Designing a nanobody against a Pseudomonas AraC family regulator

The target is an AraC family transcriptional regulator from Pseudomonas, possibly just one domain of the protein.

Target sequence: MNSDHCTVLATVALKTTGLLKPWQVTTAKRLMLENLDTGITVTEVAQACSLSRSHFTRMFRDTMHVPPQQWMREQRLRKSKELLGGSGMMLAEIALECGFCDQSHFCRTFVKAEGISPQAWQRQASTQTEPLLNQGAHLYSSDATAAIYL

The site is largely helical, with adjoining loops. It offers basic side chains, including Arg53, Arg73, Arg108 and Lys112, alongside a nonpolar patch around Met32, Ile40, Val42 and Met72. The binder is a nanobody that engages it mainly through its third binding loop, CDR3.

Starting nanobody: QVQLVESGGGLVQAGGSLRLSCAASESTFSIYDMGWFRQAPGPEREFVATIDWSSGSTYYRNSVKGRFTISRDNAKNTVYLQMNNMKPEDTAVYYCAAEDYDSDSLRPRYDYWGQGTQVTVSS

Residues are numbered sequentially along each chain, without an antibody numbering scheme. All structures and changes in binding here are computed, not measured. Each mutant is built on the incumbent, the best design so far, and its edits carry forward only if it improves on that design. Edited positions always belong to the binder.

1. Modelling of Tyr59→Glu, Ser103→Thr and Tyr110→Ile together places the mutant below the incumbent, our starting design. Tyr59 lies against the target's Val111 and Lys112, the backbone of Ser103 hydrogen-bonds to target Gln69, and Tyr110 grazes target Arg108 and Lys112. The mutant yields no reliable model of the complex, so we cannot trace the loss to any contact or edit.

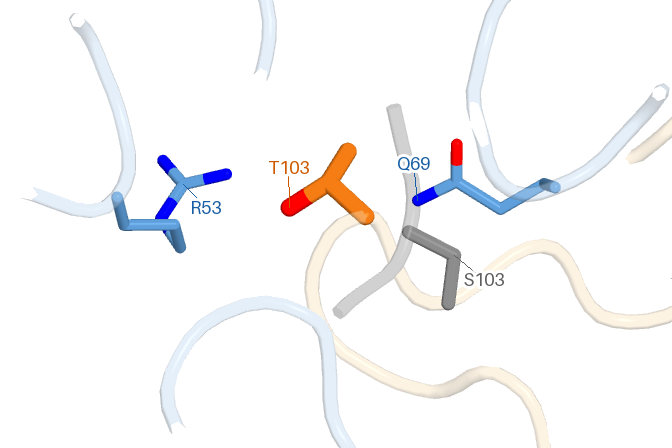
Ser103→Thr near target Arg53 and Gln69, with the old side chain gray, the new one orange and target residues blue. Here and below, any dashes link polar atoms that lie close in one sampled model; the text goes by what most predictions agree on, which may be fewer bonds.

2. Versus the incumbent, a mutant with Ser57→Thr, Tyr59→Ile and Pro108→Asp is predicted to bind far better. In CDR2, Thr57 only brushes the target's Lys112, while Ile59 keeps the tyrosine's contacts and adds target Arg108. In CDR3, Asp108 retains the proline's packing against target Arg76, Phe100 and His105, and adds hydrogen bonds to His105 and the Cys101 backbone. The binder's Glu99 also bonds to His105. A carboxylate can accept hydrogen bonds that a proline ring cannot, which may help, but the three edits share the credit. All carry forward.

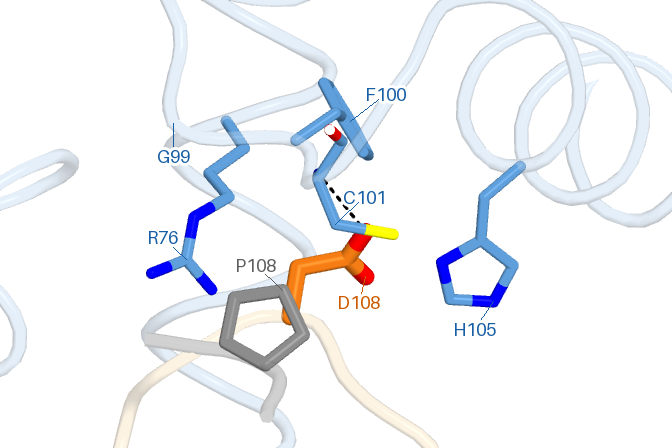
Pro108→Asp with target Arg76, Gly99, Phe100, Cys101 and His105.

3. If the binder undergoes Phe29→Ser, its complex with the target is expected to form more readily. Neither side chain at this CDR1 position makes a lasting target contact. Elsewhere, the binder's Ile59 gains packing against target Ile148, and its Thr50 loses a hydrogen bond to target Lys112. The effect is presumably indirect, and the contacts do not settle its cause. Ser29 joins the incumbent.

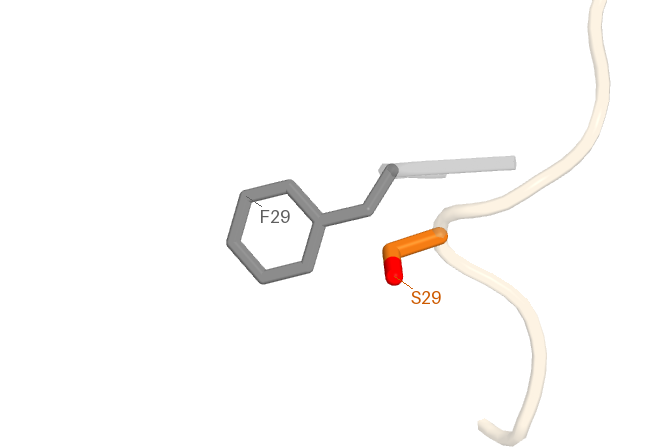
Phe29→Ser, with no target residue near enough to draw.

4. Swapping in Ile59→Tyr, Tyr101→Asp and Asp108→Tyr leaves a much weaker predicted binder. Tyr59 gives up the isoleucine's contacts with Ile148 and Leu150, in a strand near the target's C-terminus. Asp101 gains a salt bridge to target Arg73. Tyr108 reaches target Arg73 and Thr109 but loses the aspartate's hydrogen bonds to Cys101 and His105. With these changes mixed together, we cannot assign the blame.

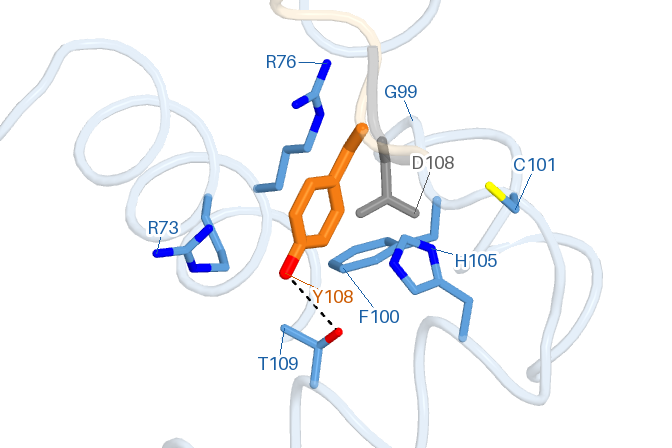
Asp108→Tyr among target Arg73, Arg76, Phe100, Cys101, His105 and Thr109.

5. Here Ile59→Tyr is examined alone. Predicted binding is greatly diminished. Isoleucine touches the target's Arg108 and Lys112 on a helix and its Ile148 and Leu150 on the strand. Tyrosine keeps the helix contacts and adds Val111, but loses the strand. A compact aliphatic side chain probably fits between the two better than a long aromatic one. This edit alone could account for the loss in mutant 4.

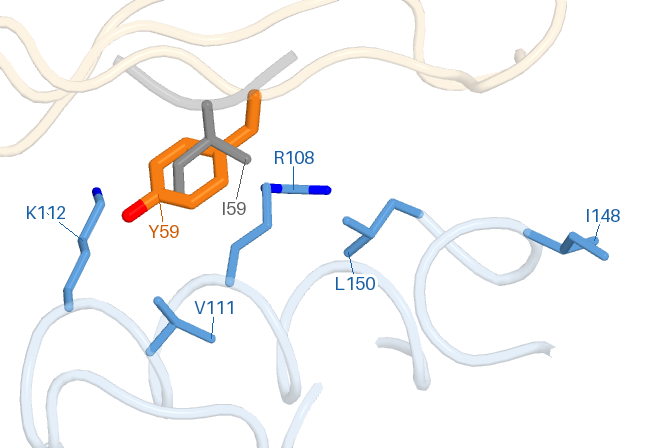
Ile59→Tyr with target Arg108, Val111, Lys112, Ile148 and Leu150.

6. If Asp102→Gln is made, the binder is predicted to bind worse. Both versions of this CDR3 residue hydrogen-bond to target Arg53 through their backbone. The only contact lost is elsewhere, between the binder's Ile59 and target Ile148. The local contacts therefore do not explain the decline.

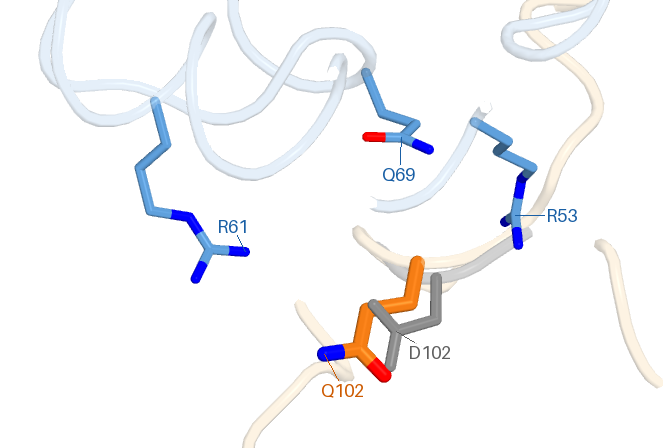
Asp102→Gln near target Arg53, Arg61 and Gln69.

7. Modelling of Tyr101→Asp alone places it above the incumbent. Tyrosine rests on the target's Pro67 and makes a backbone hydrogen bond to Gln69. Aspartate loses that bond, but packs against both residues and forms a salt bridge with target Arg73, as the binder's Glu99 now does too. Charge pairing is the likely benefit, and Asp101 carries forward. Notice that a useful edit can hide within a poor combination, as this one did in mutant 4.

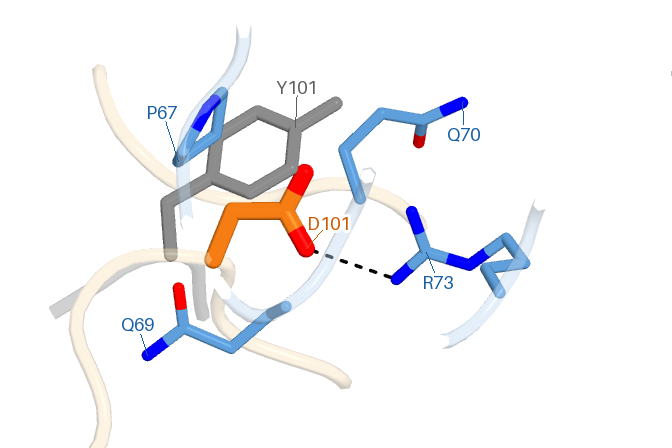
Tyr101→Asp with target Pro67, Gln69, Gln70 and Arg73.

8. Versus the incumbent, Asp33→Trp is computed to bind far worse. In CDR1, aspartate forms a salt bridge with the target's Lys112, whereas tryptophan merely leans against it. The binder's Ile59 also loses target Lys112 and Ile148, and its Thr58 loses a backbone hydrogen bond to Ile148. The large ring seems both to remove a charge pair and to disturb the neighboring interface.

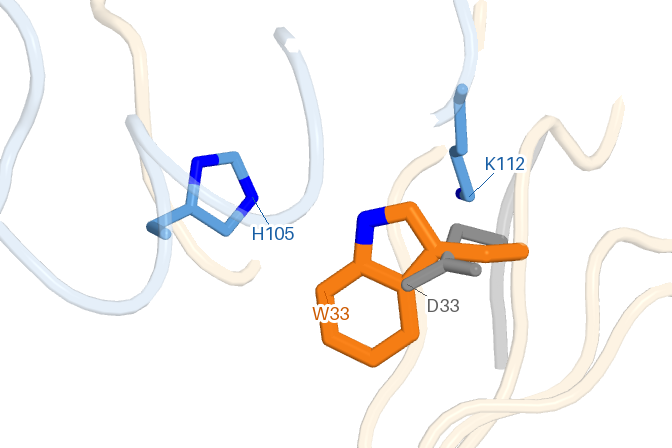
Asp33→Trp beside target His105 and Lys112.

9. If the binder undergoes Leu106→Ile, the complex is predicted to form less readily. This CDR3 leucine nestles among the target's Met32, Ile40, Thr41, Val42, Pro68, Gln69 and Met72. Isoleucine keeps only the packing on Met32 and Ile40, and loses a backbone hydrogen bond to Ile40. The two are isomers, so shape is the likely cause: branching nearer the backbone appears to suit this pocket less well.

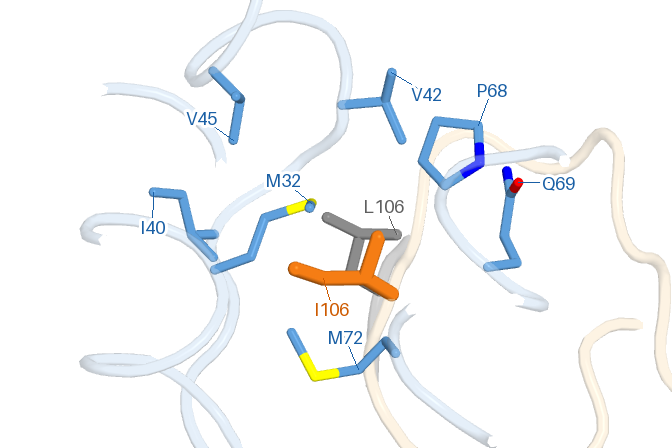
Leu106→Ile among target Met32, Ile40, Val42, Val45, Pro68, Gln69 and Met72.

10. Swapping in Tyr32→Trp, Leu106→Ile and Asp108→His is expected to leave a far weaker binder. Trp32 extends the tyrosine's contact with target Arg73 to Thr109 and Lys112. Ile106 keeps more of the pocket this time but still misses target Pro68 and Gln69. His108 bonds to target His105 and Thr109, while giving up the Cys101 bond and the negative charge. Ile106 may contribute to the loss, though the other edits are not isolated. Added contacts evidently do not guarantee a better prediction.

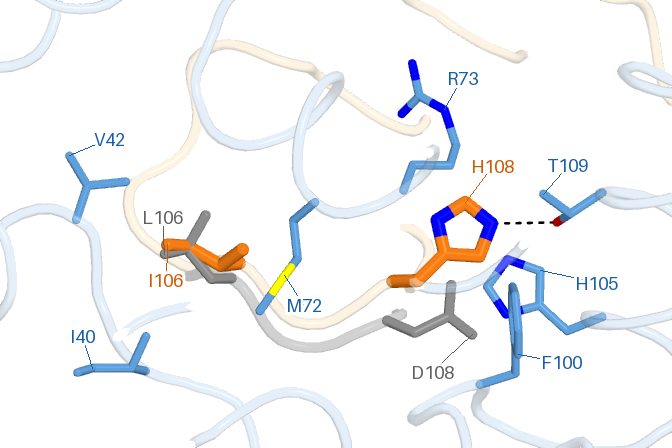
Leu106→Ile and Asp108→His with target Ile40, Val42, Met72, Arg73, Phe100, His105 and Thr109.

11. Here Asp104→Glu is examined. Predicted binding is essentially unaffected, so Asp104 stays. Both CDR3 acids form a salt bridge with the target's Arg53 and hydrogen-bond to Thr43 and the Val42 backbone. Glutamate trades packing on Arg53 for a hydrogen bond to target Thr41. The extra methylene seems acceptable because the carboxylate keeps its main partners.

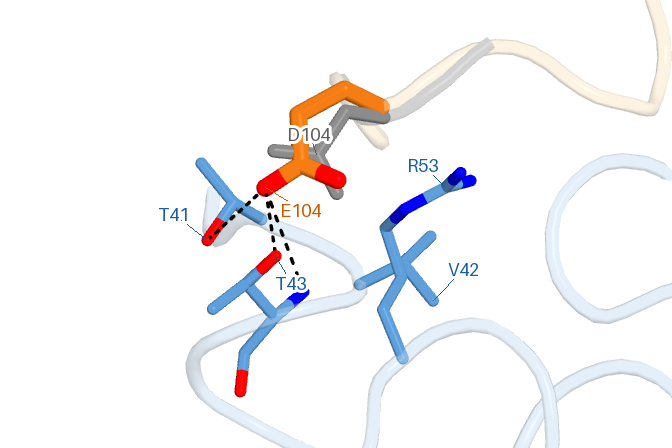
Asp104→Glu with target Thr41, Val42, Thr43 and Arg53.

12. If Tyr110→Gln is made, the binder is predicted to bind about equally well. This CDR3 tyrosine lies against the target's His105 and hydrogen-bonds to its Arg108, while glutamine only skims both. The binder's Tyr32 and Asp33 gain packing on target Lys112. Either the tyrosine adds little or these gains offset its loss. The incumbent keeps Tyr110.

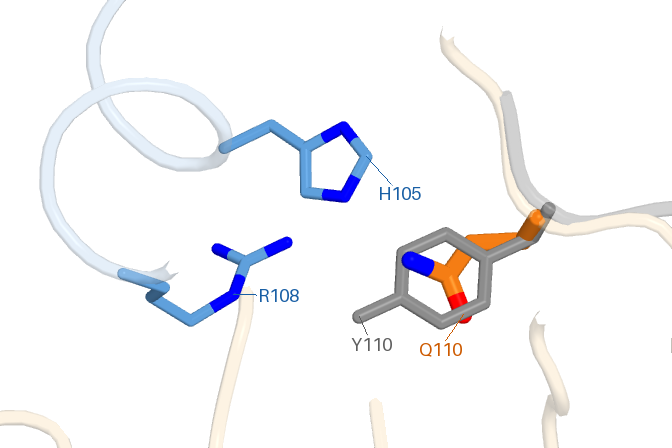
Tyr110→Gln near target His105 and Arg108.

13. Modelling of Asp104→Tyr places it below the incumbent. Tyrosine keeps the backbone bond to target Val42 and still lies against Arg53, but the salt bridge and the hydrogen bonds to target Thr43 disappear. The binder's Leu106 also loses touch with target Thr41. Since glutamate is tolerated here, we infer that the carboxylate matters more than exact length.

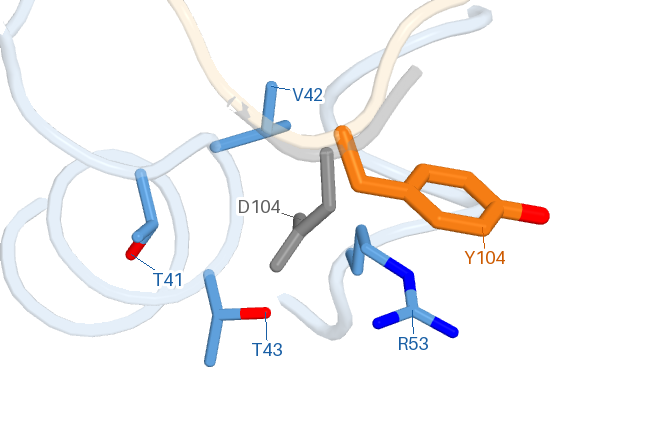
Asp104→Tyr with target Thr41, Val42, Thr43 and Arg53.

14. Versus the incumbent, Thr57→Pro is expected to bind about as well. Threonine just grazes the target's Ala146 and Ile148, and proline similarly grazes Ala144. This side chain sits at the edge of the interface and apparently has little to lose. Thr57 remains.

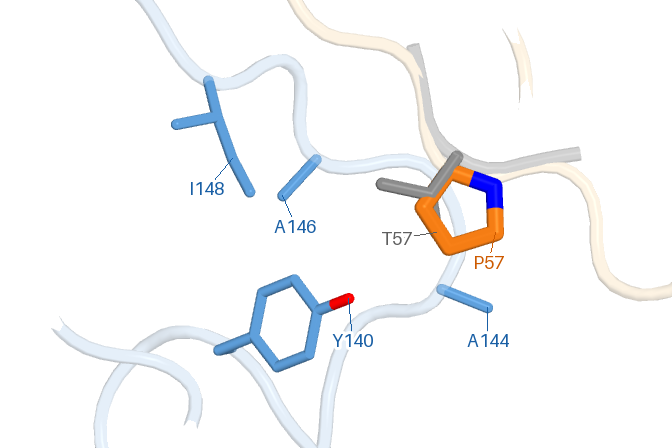
Thr57→Pro near target Tyr140, Ala144, Ala146 and Ile148.

15. If the binder undergoes Asp104→Tyr, Leu106→Glu and Arg107→Lys, the complex is predicted to form far less readily. In the incumbent, Asp104 pairs with target Arg53, Leu106 fills the pocket, and Arg107 only brushes the target's surface. The mutant has no dependable modelled pose, so its contacts are unknown. Losing a salt bridge while putting charge into a largely nonpolar pocket is a plausible explanation.

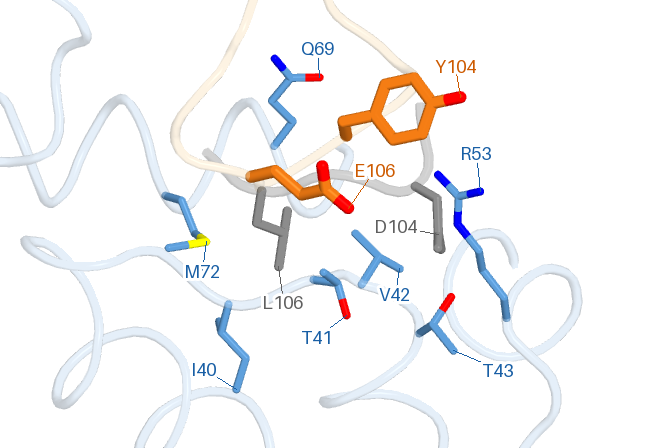
Leu106→Glu and Asp104→Tyr with target Ile40, Thr41, Val42, Thr43, Arg53, Gln69 and Met72.

16. Swapping in Ser105→Ala, Leu106→Tyr and Arg109→Gly leaves a weaker predicted binder. Ala105 gains a backbone bond to target Gln69, and position 109 stays peripheral. Tyr106 lies along target Gly39, Ile40 and Thr41 and bonds to Glu44, abandoning the leucine's contacts with Met32, Val42 and Met72. The binder's Asp104 and Asp108 lose their bonds to the backbones of target Val42 and Cys101, although new bonds form nearby. The ring may be too large for the pocket, but it is not tested alone.

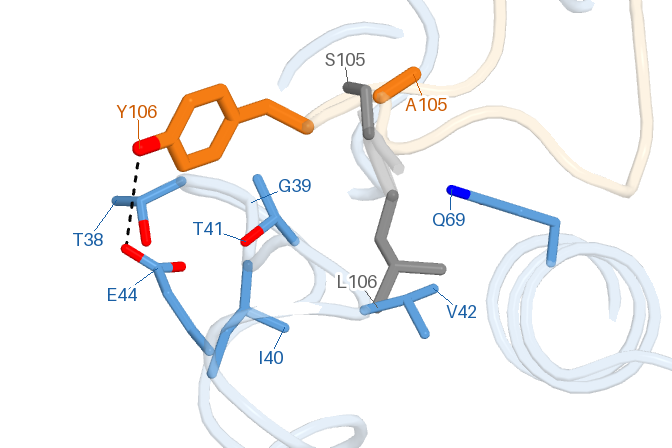
Leu106→Tyr and Ser105→Ala with target Thr38, Gly39, Ile40, Thr41, Val42, Glu44 and Gln69.

17. Here Asp102→Gln is examined again, now with Asp101 beside it. Predicted binding is about unchanged, and Asp102 stays. The backbone hydrogen bond to target Arg53 again survives, and this time no contact is lost elsewhere. The contrast with mutant 6 may reflect the changed neighbor or variation in the predictions, so it gives little support to a firm side-chain preference.

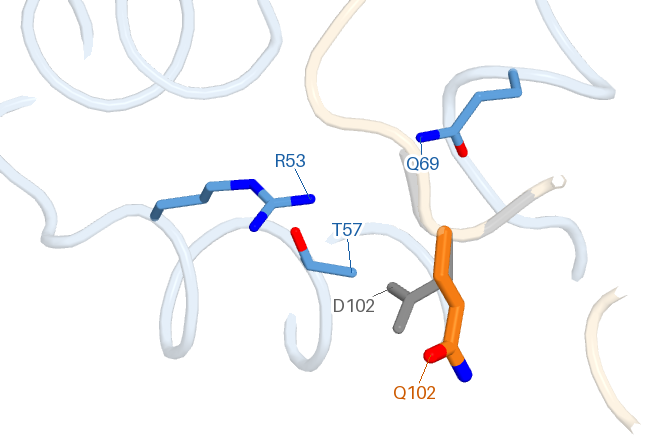
Asp102→Gln near target Arg53, Thr57 and Gln69.

The best design overall is mutant 7, which carries Phe29→Ser, Ser57→Thr, Tyr59→Ile, Tyr101→Asp and Pro108→Asp. It is predicted to bind far better than the start, with a confidently modelled interface.

Final nanobody: QVQLVESGGGLVQAGGSLRLSCAASESTSSIYDMGWFRQAPGPEREFVATIDWSSGTTIYRNSVKGRFTISRDNAKNTVYLQMNNMKPEDTAVYYCAAEDDDSDSLRDRYDYWGQGTQVTVSS

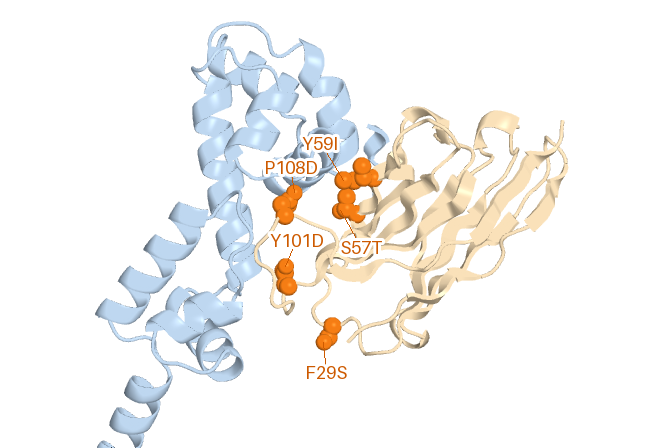
The final complex, with the target pale blue, the binder pale orange and side chains that differ from the start as orange spheres.

What does this target want from a binder? The predictions favor acids facing its basic residues: Asp33 at target Lys112, Asp101 and Glu99 at target Arg73, and aspartate or glutamate at binder position 104, between target Arg53 and Thr43. They also support Asp108, bonded to target His105 and Cys101, although it is only ever changed alongside other edits.

The predictions further favor two well-fitted aliphatic side chains. Leu106 fills the pocket around target Met32, Ile40, Val42 and Met72. Ile59 bridges the target's helix and C-terminal strand, where the binder's Thr58, Tyr60 and Asn62 add backbone hydrogen bonds to Ile148 and Leu150. Binder positions 57 and 110 tolerate the replacements tried singly, position 102 depends on context, and Ser29 helps for unclear reasons.

The predictions argue against aromatic rings at binder positions 33, 59, 101 and 104, and against even the conservative isoleucine at 106. Less directly, they discourage charge or bulk at 106 and rings in place of Asp108. Throughout, they favor matching charge and shape over simply adding surface.